The target is a glutaredoxin-like protein from vascular plants (Tracheophyta).

Target sequence: MALALAGLPHAASRLVPRVRQPPFRALCAAAAAGDASKRMLVLYTKPGCCLCDGLKEKLHAASMLAGTPYSLASLELQERDITTNPEWERLYQYEIPVLAKVLPDGTEEVLPRLSPRLSVELVQKKIYFAFDQ

Starting minibinder sequence: QERYLSPEFMREMMHEFSMAMDALRKGEKERAMRVMERMRNTPENPYEYYYYYYYYRIFLRALQ

Folding the sequences together gives this model.
Amino acid sequence: MALALAGLPHAASRLVPRVRQPPFRALCAAAAAGDASKRMLVLYTKPGCCLCDGLKEKLHAASMLAGTPYSLASLELQERDITTNPEWERLYQYEIPVLAKVLPDGTEEVLPRLSPRLSVELVQKKIYFAFDQ
Amino acid sequence: QERYLSPEFMREMMHEFSMAMDALRKGEKERAMRVMERMRNTPENPYEYYYYYYYYRIFLRALQ
Repeated sequence: MALALAGLPHAASRLVPRVRQPPFRALCAAAAAGDASKRMLVLYTKPGCCLCDGLKEKLHAASMLAGTPYSLASLELQERDITTNPEWERLYQYEIPVLAKVLPDGTEEVLPRLSPRLSVELVQKKIYFAFDQ
Repeated sequence: QERYLSPEFMREMMHEFSMAMDALRKGEKERAMRVMERMRNTPENPYEYYYYYYYYRIFLRALQ
């Protein structure tokens, strides 16, 4: 359950230069939590949202599309179910599907809505330019 | 028979309308109207506009 994130902050770090005890493995915050420069796209959805499912499929296809100047191979796509977080539900319940990019400071910038009529290639291009001006 | 309404457009309209009606049922009239305004800006041909207006008439009756 992705919701088990609560355990991360406590066990993750030991700054002591000379610790005799073997550390517990850091919890999962994507063991890669140390890379703040990673480009991340968040998709806010809800179970049963067919439009959300269609957009997710198209984004996945766009992320795999090769041979264009707009490669998204290094971009991480994270899906968030708004029903699991009251703040997300408050913000997005009448807006889903919502795409946001995660800025280096951890805040999120909501992107312009993508028409379901867009081709995979055009979706790739729009996402690419959202991250690379 | 010509195809003037894509399945994608129809799914989008149904999705938006369901969110507008949900907002209206929860008493969030202003947010419901903003969803309907977003819907109004989606059509690109006369058949799509007619399809939109079908939903808009239902929404107006629910407002009353």

All structures and binding outcomes described here are computed predictions, not measurements.

Round 1 made the edit T42H in a loop of the binder, and the result was a large predicted loss. T42 had hydrogen bonded to the target's R117 through its backbone, and H42 kept that bond, so the contacts did not explain the loss. One possibility is that the small, branched threonine helped to shape the loop in a way that a bulkier imidazole ring could not. The starting design remained the parent, the best design so far and the one on which the next edit was made.

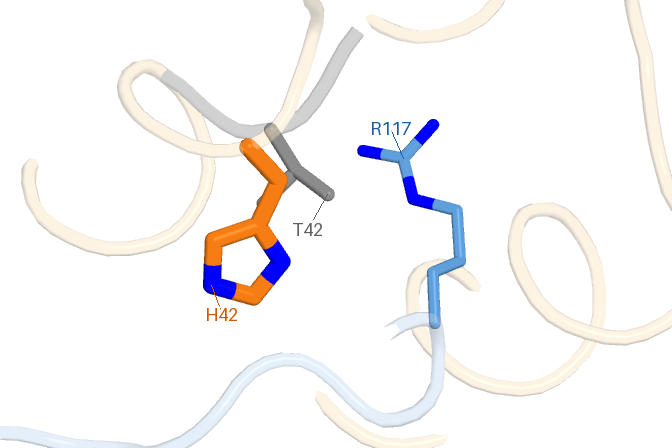
T42H beside the target's R117, with the old side chain in gray, the new one in orange and the target in blue. The close-ups each come from a single predicted structure, whose polar contacts are dashed; the discussion ignores those that don't recur across predictions.

In round 2, D22E in the binder's first helix left predicted binding about the same. D22 had packed against the target's Y94, and glutamate, with the same charge and an extra methylene, did likewise. Elsewhere, the binder's E8 picked up a contact with the target's P116. This parent appeared to have room for the longer acid but gained nothing clear from it, and the edit was not kept.

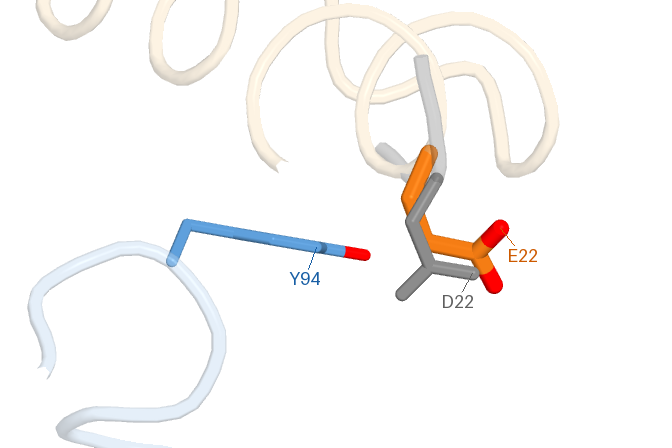
The edit D22E, shown with the target's Y94.

Round 3 tried H15Q, also in the first helix, and the variant was predicted to bind more weakly. H15 had rested against the target's L51 and I96 and formed a hydrogen bond to the backbone of I96. Glutamine still touched L51, but it lost I96 and bonded instead to the target's backbone at C50 and L51. The binder's M19 also lost contact with the target's E95. The new hydrogen bonds evidently did not make up for this, perhaps because a flat, rigid ring can fit between hydrophobic side chains while holding a polar group in place, which a flexible amide does less well. H15 stayed.

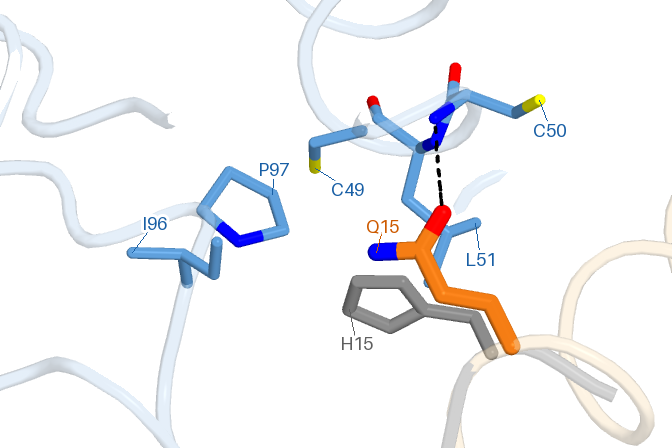
The edit H15Q among the target's C49, C50, L51, I96 and P97.

With E48Y in the binder's third helix, round 4 gave a design that was far less likely to bind, by the model. E48 had formed a salt bridge with the target's R117, as had the binder's nearby E44. The variant could not be placed on the target with confidence, so the tyrosine's contacts were unknown. The simplest inference is that R117 needed a negatively charged partner here, and that a large neutral ring was no substitute. The parent was unchanged.

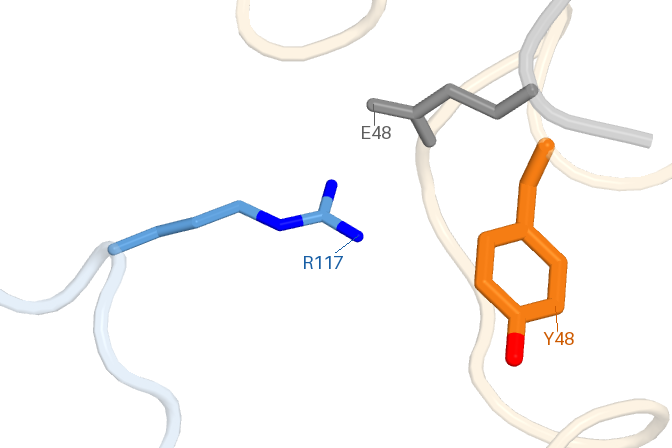
E48Y overlaid on the parent's pose, next to the target's R117.

Round 5 introduced A23D in the first helix, which was predicted to destabilize the complex greatly. The methyl group of A23 had lain against the target's Y94, whereas the aspartate variant had no reliable binding mode. Aspartate probably asked too much of a snug site, adding both bulk and a charge that is costly to shield from water. It would also have sat close to the binder's acidic D22 and E28. The edit was dropped.

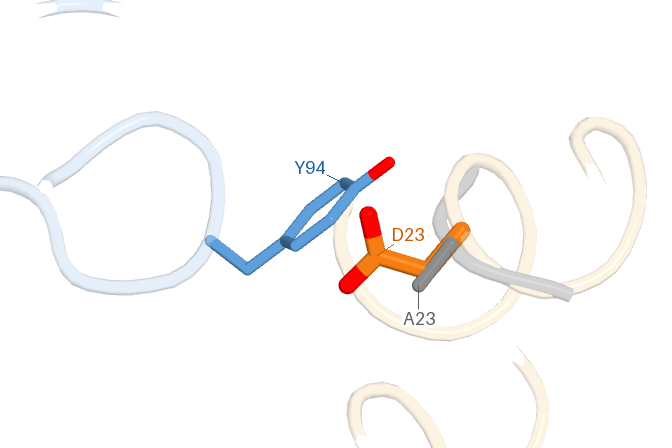
A23D overlaid on the parent's pose, next to the target's Y94.

The edit in round 6 was E12D, earlier in the same helix, and it made a much poorer predicted binder. E12 had packed against the target's L51 and P116, but with aspartate the model found no convincing arrangement of the complex. Because the charge was unchanged, length may have been what mattered: glutamate's extra methylene offers reach and some nonpolar surface to a leucine and a proline. Aspartate is also less comfortable within a helix. E12 was retained.

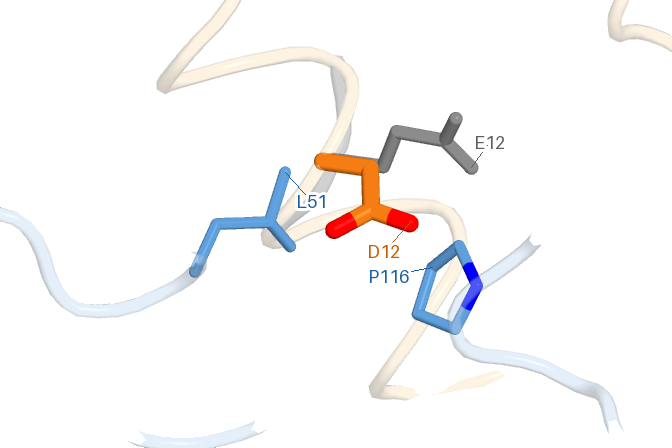
E12D overlaid on the parent's pose, with the target's L51 and P116.

Round 7 tested E28G in the loop between the binder's first and second helices, and brought a predicted loss. E28 had both packed against the target's Y94 and hydrogen bonded to it, while glycine made no lasting contact with the target. The binder's K26 also lost its hydrogen bond to the target's Q93, and the binder's R31 lost its bond to the target's backbone at R90. This suggested that the glutamate helped to position its neighbors as well as holding Y94, and glycine's flexibility may have loosened the loop further. The edit was set aside.

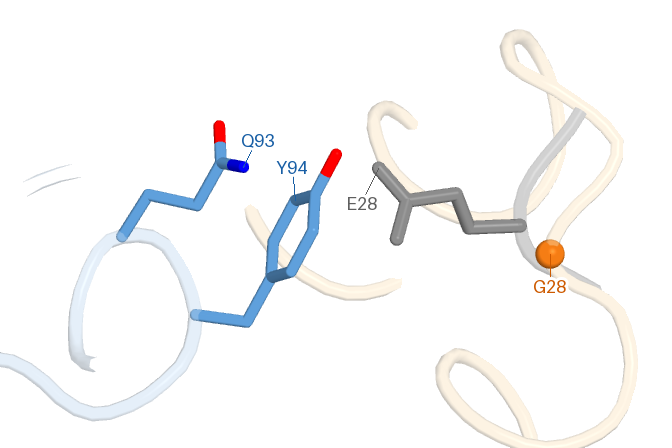
The edit E28G, shown with the target's Q93 and Y94.

In round 8, V35P in the binder's second helix was predicted to stabilize the complex. Valine had only grazed the target's Y94, and proline did the same, so the contacts offered no explanation. Proline lacks a backbone amide hydrogen and usually bends or interrupts a helix. It may have adjusted how this helix presented the binder's R31, which lay against Y94, and R38, which formed a salt bridge with the target's E95, but that is conjecture. The V35P design became the parent.

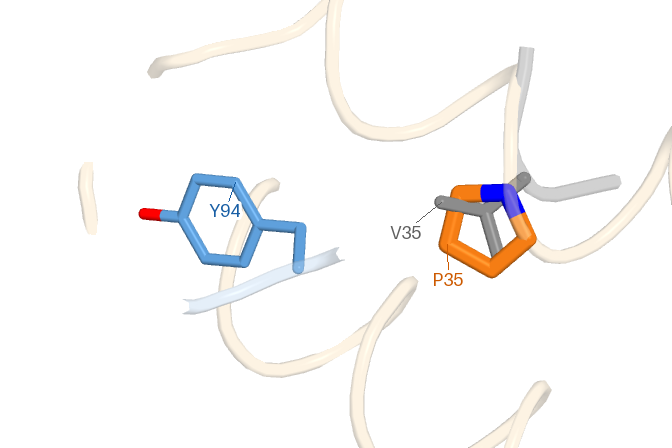
The edit V35P near the target's Y94.

Round 9 applied H15Q to this new parent, and the variant was predicted to bind far more weakly. Here H15 had packed against the target's P97 as well as L51 and I96, and still bonded to the backbone of I96. With glutamine, no trustworthy complex emerged. The loss was larger than in round 3 and again pointed to the value of the ring's fit in this nonpolar patch. The parent kept its histidine.

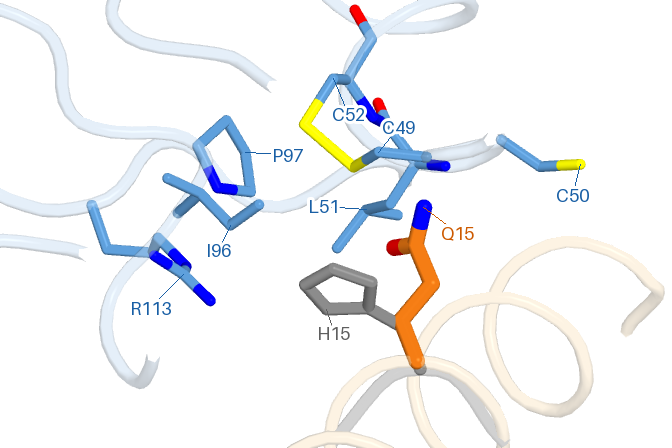
H15Q overlaid on the parent's pose, amid the target's C49, C50, L51, C52, I96, P97 and R113.

Round 10 returned to D22E, now alongside P35, and gave a large predicted loss. D22 had still been packed against the target's Y94, but this time the glutamate variant could not be docked with any certainty. The same edit had been harmless in round 2, and the contacts did not account for the difference. Tolerance for the longer side chain may have depended on the rest of the binder, so a neutral result on one parent was a poor guide to the next. D22 remained.

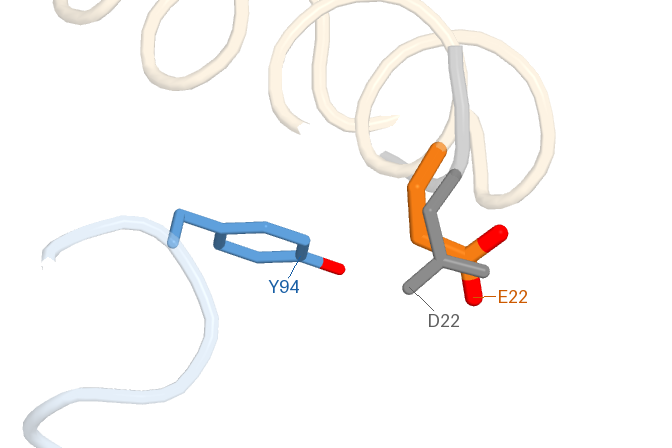
The edit D22E, drawn with the target's Y94.

A23I, the edit in round 11, left the design less likely to bind, by the model. Isoleucine packed against the target's Y94 as alanine had, and the binder's R11 gained a contact with the target's C50, but the binder's R31 lost its hydrogen bond to the target's backbone at R90. The larger side chain may have nudged this end of the interface apart. Taken with the heavier loss from aspartate in round 5, the result suggested that the site favored a small residue and tolerated nonpolar bulk better than charge. The edit was not carried forward.

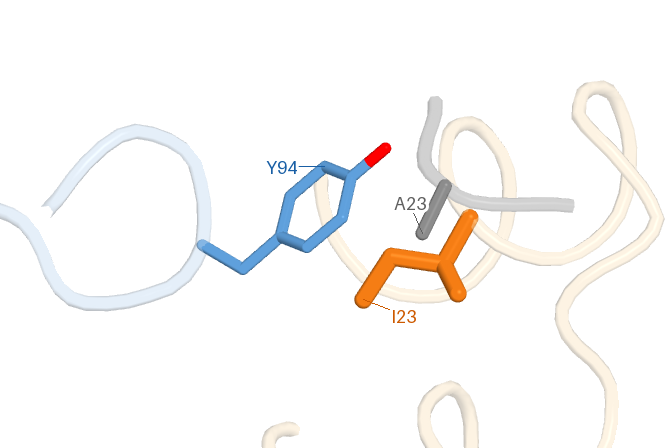
The edit A23I against the target's Y94.

Round 12 placed R3P in the loop at the binder's N-terminus, and the variant was predicted to bind more tightly. Neither arginine nor proline had a persistent contact with the target, and elsewhere the binder's F9 ceased to pack against the target's R117. Nothing in these contacts explained the gain. Proline may have stiffened the tail, or removing a positive charge may have helped near a target surface bearing R113 and R117. The design with both R3P and V35P became the parent.

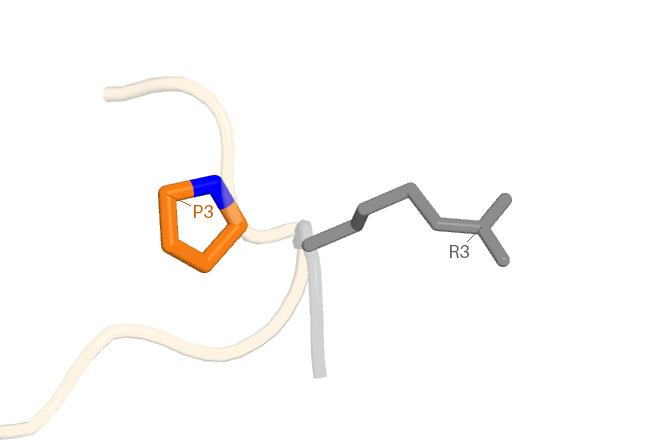
The edit R3P, with the previous binder overlaid on the new pose and no target residue near enough to draw.

In round 13, E28D produced a poorer predicted binder. Aspartate preserved both the packing and the hydrogen bond that E28 had made with the target's Y94, but the binder's D22 lost its own contact with that tyrosine. The shorter side chain may have kept its bond only by shifting the surrounding residues. As with glycine in round 7, the effects reached beyond the edited position, which suggested that glutamate's full length helped to organize the binder around Y94. E28 was kept.

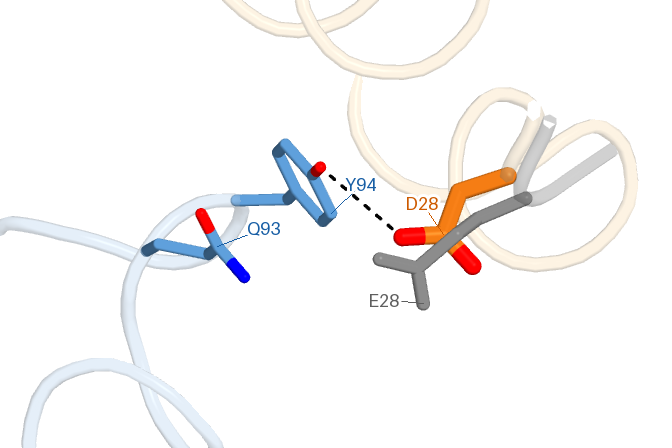
The edit E28D, shown with the target's Q93 and Y94.

Round 14 made H15Q on the parent carrying both prolines, and this was predicted to destabilize the complex severely. H15 had again packed against the target's L51 and I96 and bonded to the I96 backbone, while the glutamine variant settled into no dependable position. Glutamine had now fared worse on every parent that received it, good grounds to infer that hydrogen bonding alone could not replace the histidine's shape. The parent stood.

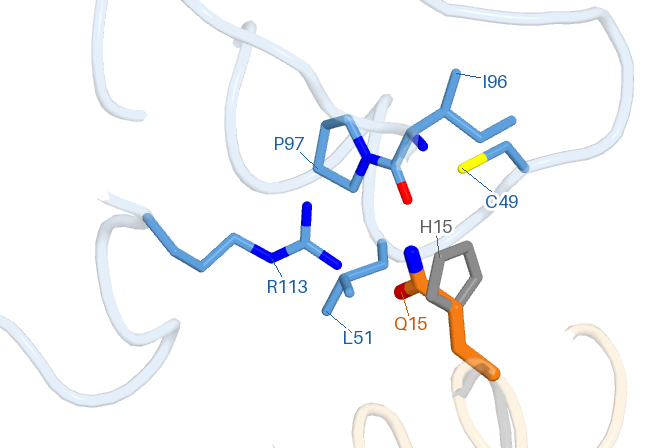
H15Q overlaid on the parent's pose, with the target's C49, L51, I96, P97 and R113.

Round 15 tried Y56W in the binder's third helix, with little change in predicted binding. Neither aromatic residue held a consistent contact with the target. The binder did shift on the target, and its R11 came to rest against the target's L51, but the rearrangement brought no clear benefit. With no regular partner on the target, the larger ring probably had little to add, and the edit was not adopted.

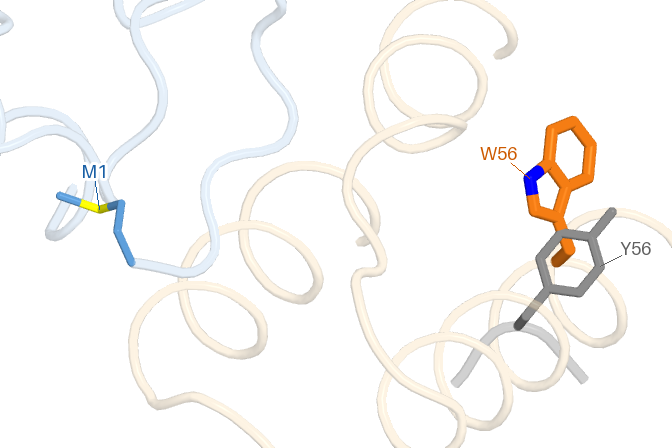
The edit Y56W, shown with the target's M1.

With M19P in round 16, the design became much less likely to bind, by the model. M19 had reached from the first helix to pack against the target's Y94 and E95, and the proline variant yielded no credible complex. Proline would have removed that long, adaptable side chain and probably distorted the helix between the binder's H15 and A23. Unlike positions 3 and 35, this site lay in the heart of the interface. M19 was retained.

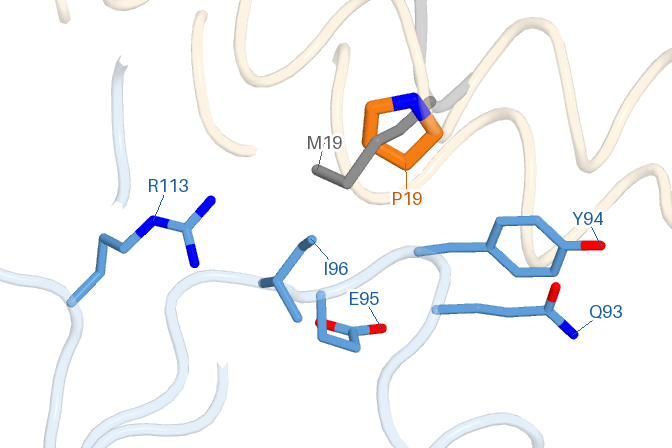
M19P overlaid on the parent's pose, near the target's Q93, Y94, E95, I96 and R113.

Round 17 made K29R in the binder's second helix, and predicted binding was essentially unchanged. Neither residue engaged the target in a sustained way. Exchanging one long, positive side chain for another away from the interface would be expected to matter little, and the parent kept its lysine.

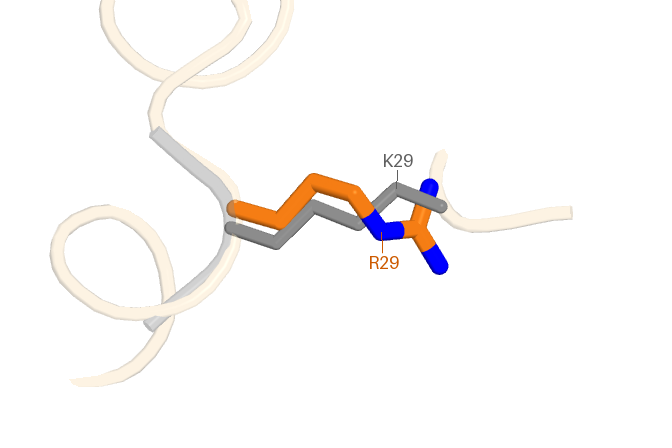
The edit K29R, with no target residue near enough to draw.

The best design overall was the one from round 12, carrying R3P and V35P. It was predicted to bind far more tightly than the starting design, and its interface was modelled with confidence.

Final minibinder sequence: QEPYLSPEFMREMMHEFSMAMDALRKGEKERAMRPMERMRNTPENPYEYYYYYYYYRIFLRALQ

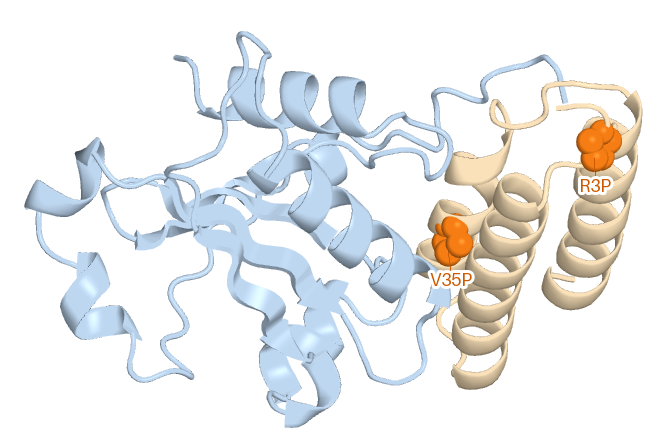
The whole final complex, with the target in pale blue, the binder in pale orange and the side chains that differ from the start as orange spheres.

The predictions favored a binder that closely surrounded the target's Y94. That meant a long, flexible residue such as methionine at binder position 19, the short aspartate at 22, a small nonpolar alanine at 23 and a full-length glutamate at 28. At the target's L51, they favored histidine at 15, packing on I96 and bonding to its backbone, and glutamate at 12, reaching to P116. At the target's R117, they favored an acid at 48 and threonine over histidine at 42.

Other binder contacts appeared in both the starting and final models but were never edited, so their importance remained untested. These included the salt bridges from E16, R38 and E44 to the target's R113, E95 and R117, respectively, and the hydrogen bonds from K26 and R31 to the target's Q93 and the backbone of R90.

The predictions argued against shortening the binder's glutamates at 12 and 28, adding bulk or charge at 23, replacing H15 with glutamine, putting tyrosine in place of the acid at 48, or putting proline at 19. Even lengthening D22 was risky. The only predicted gains came from prolines at 3 and 35, positions with little or no target contact, so the models favored preserving the side chains that met the target and exploring the framework around them.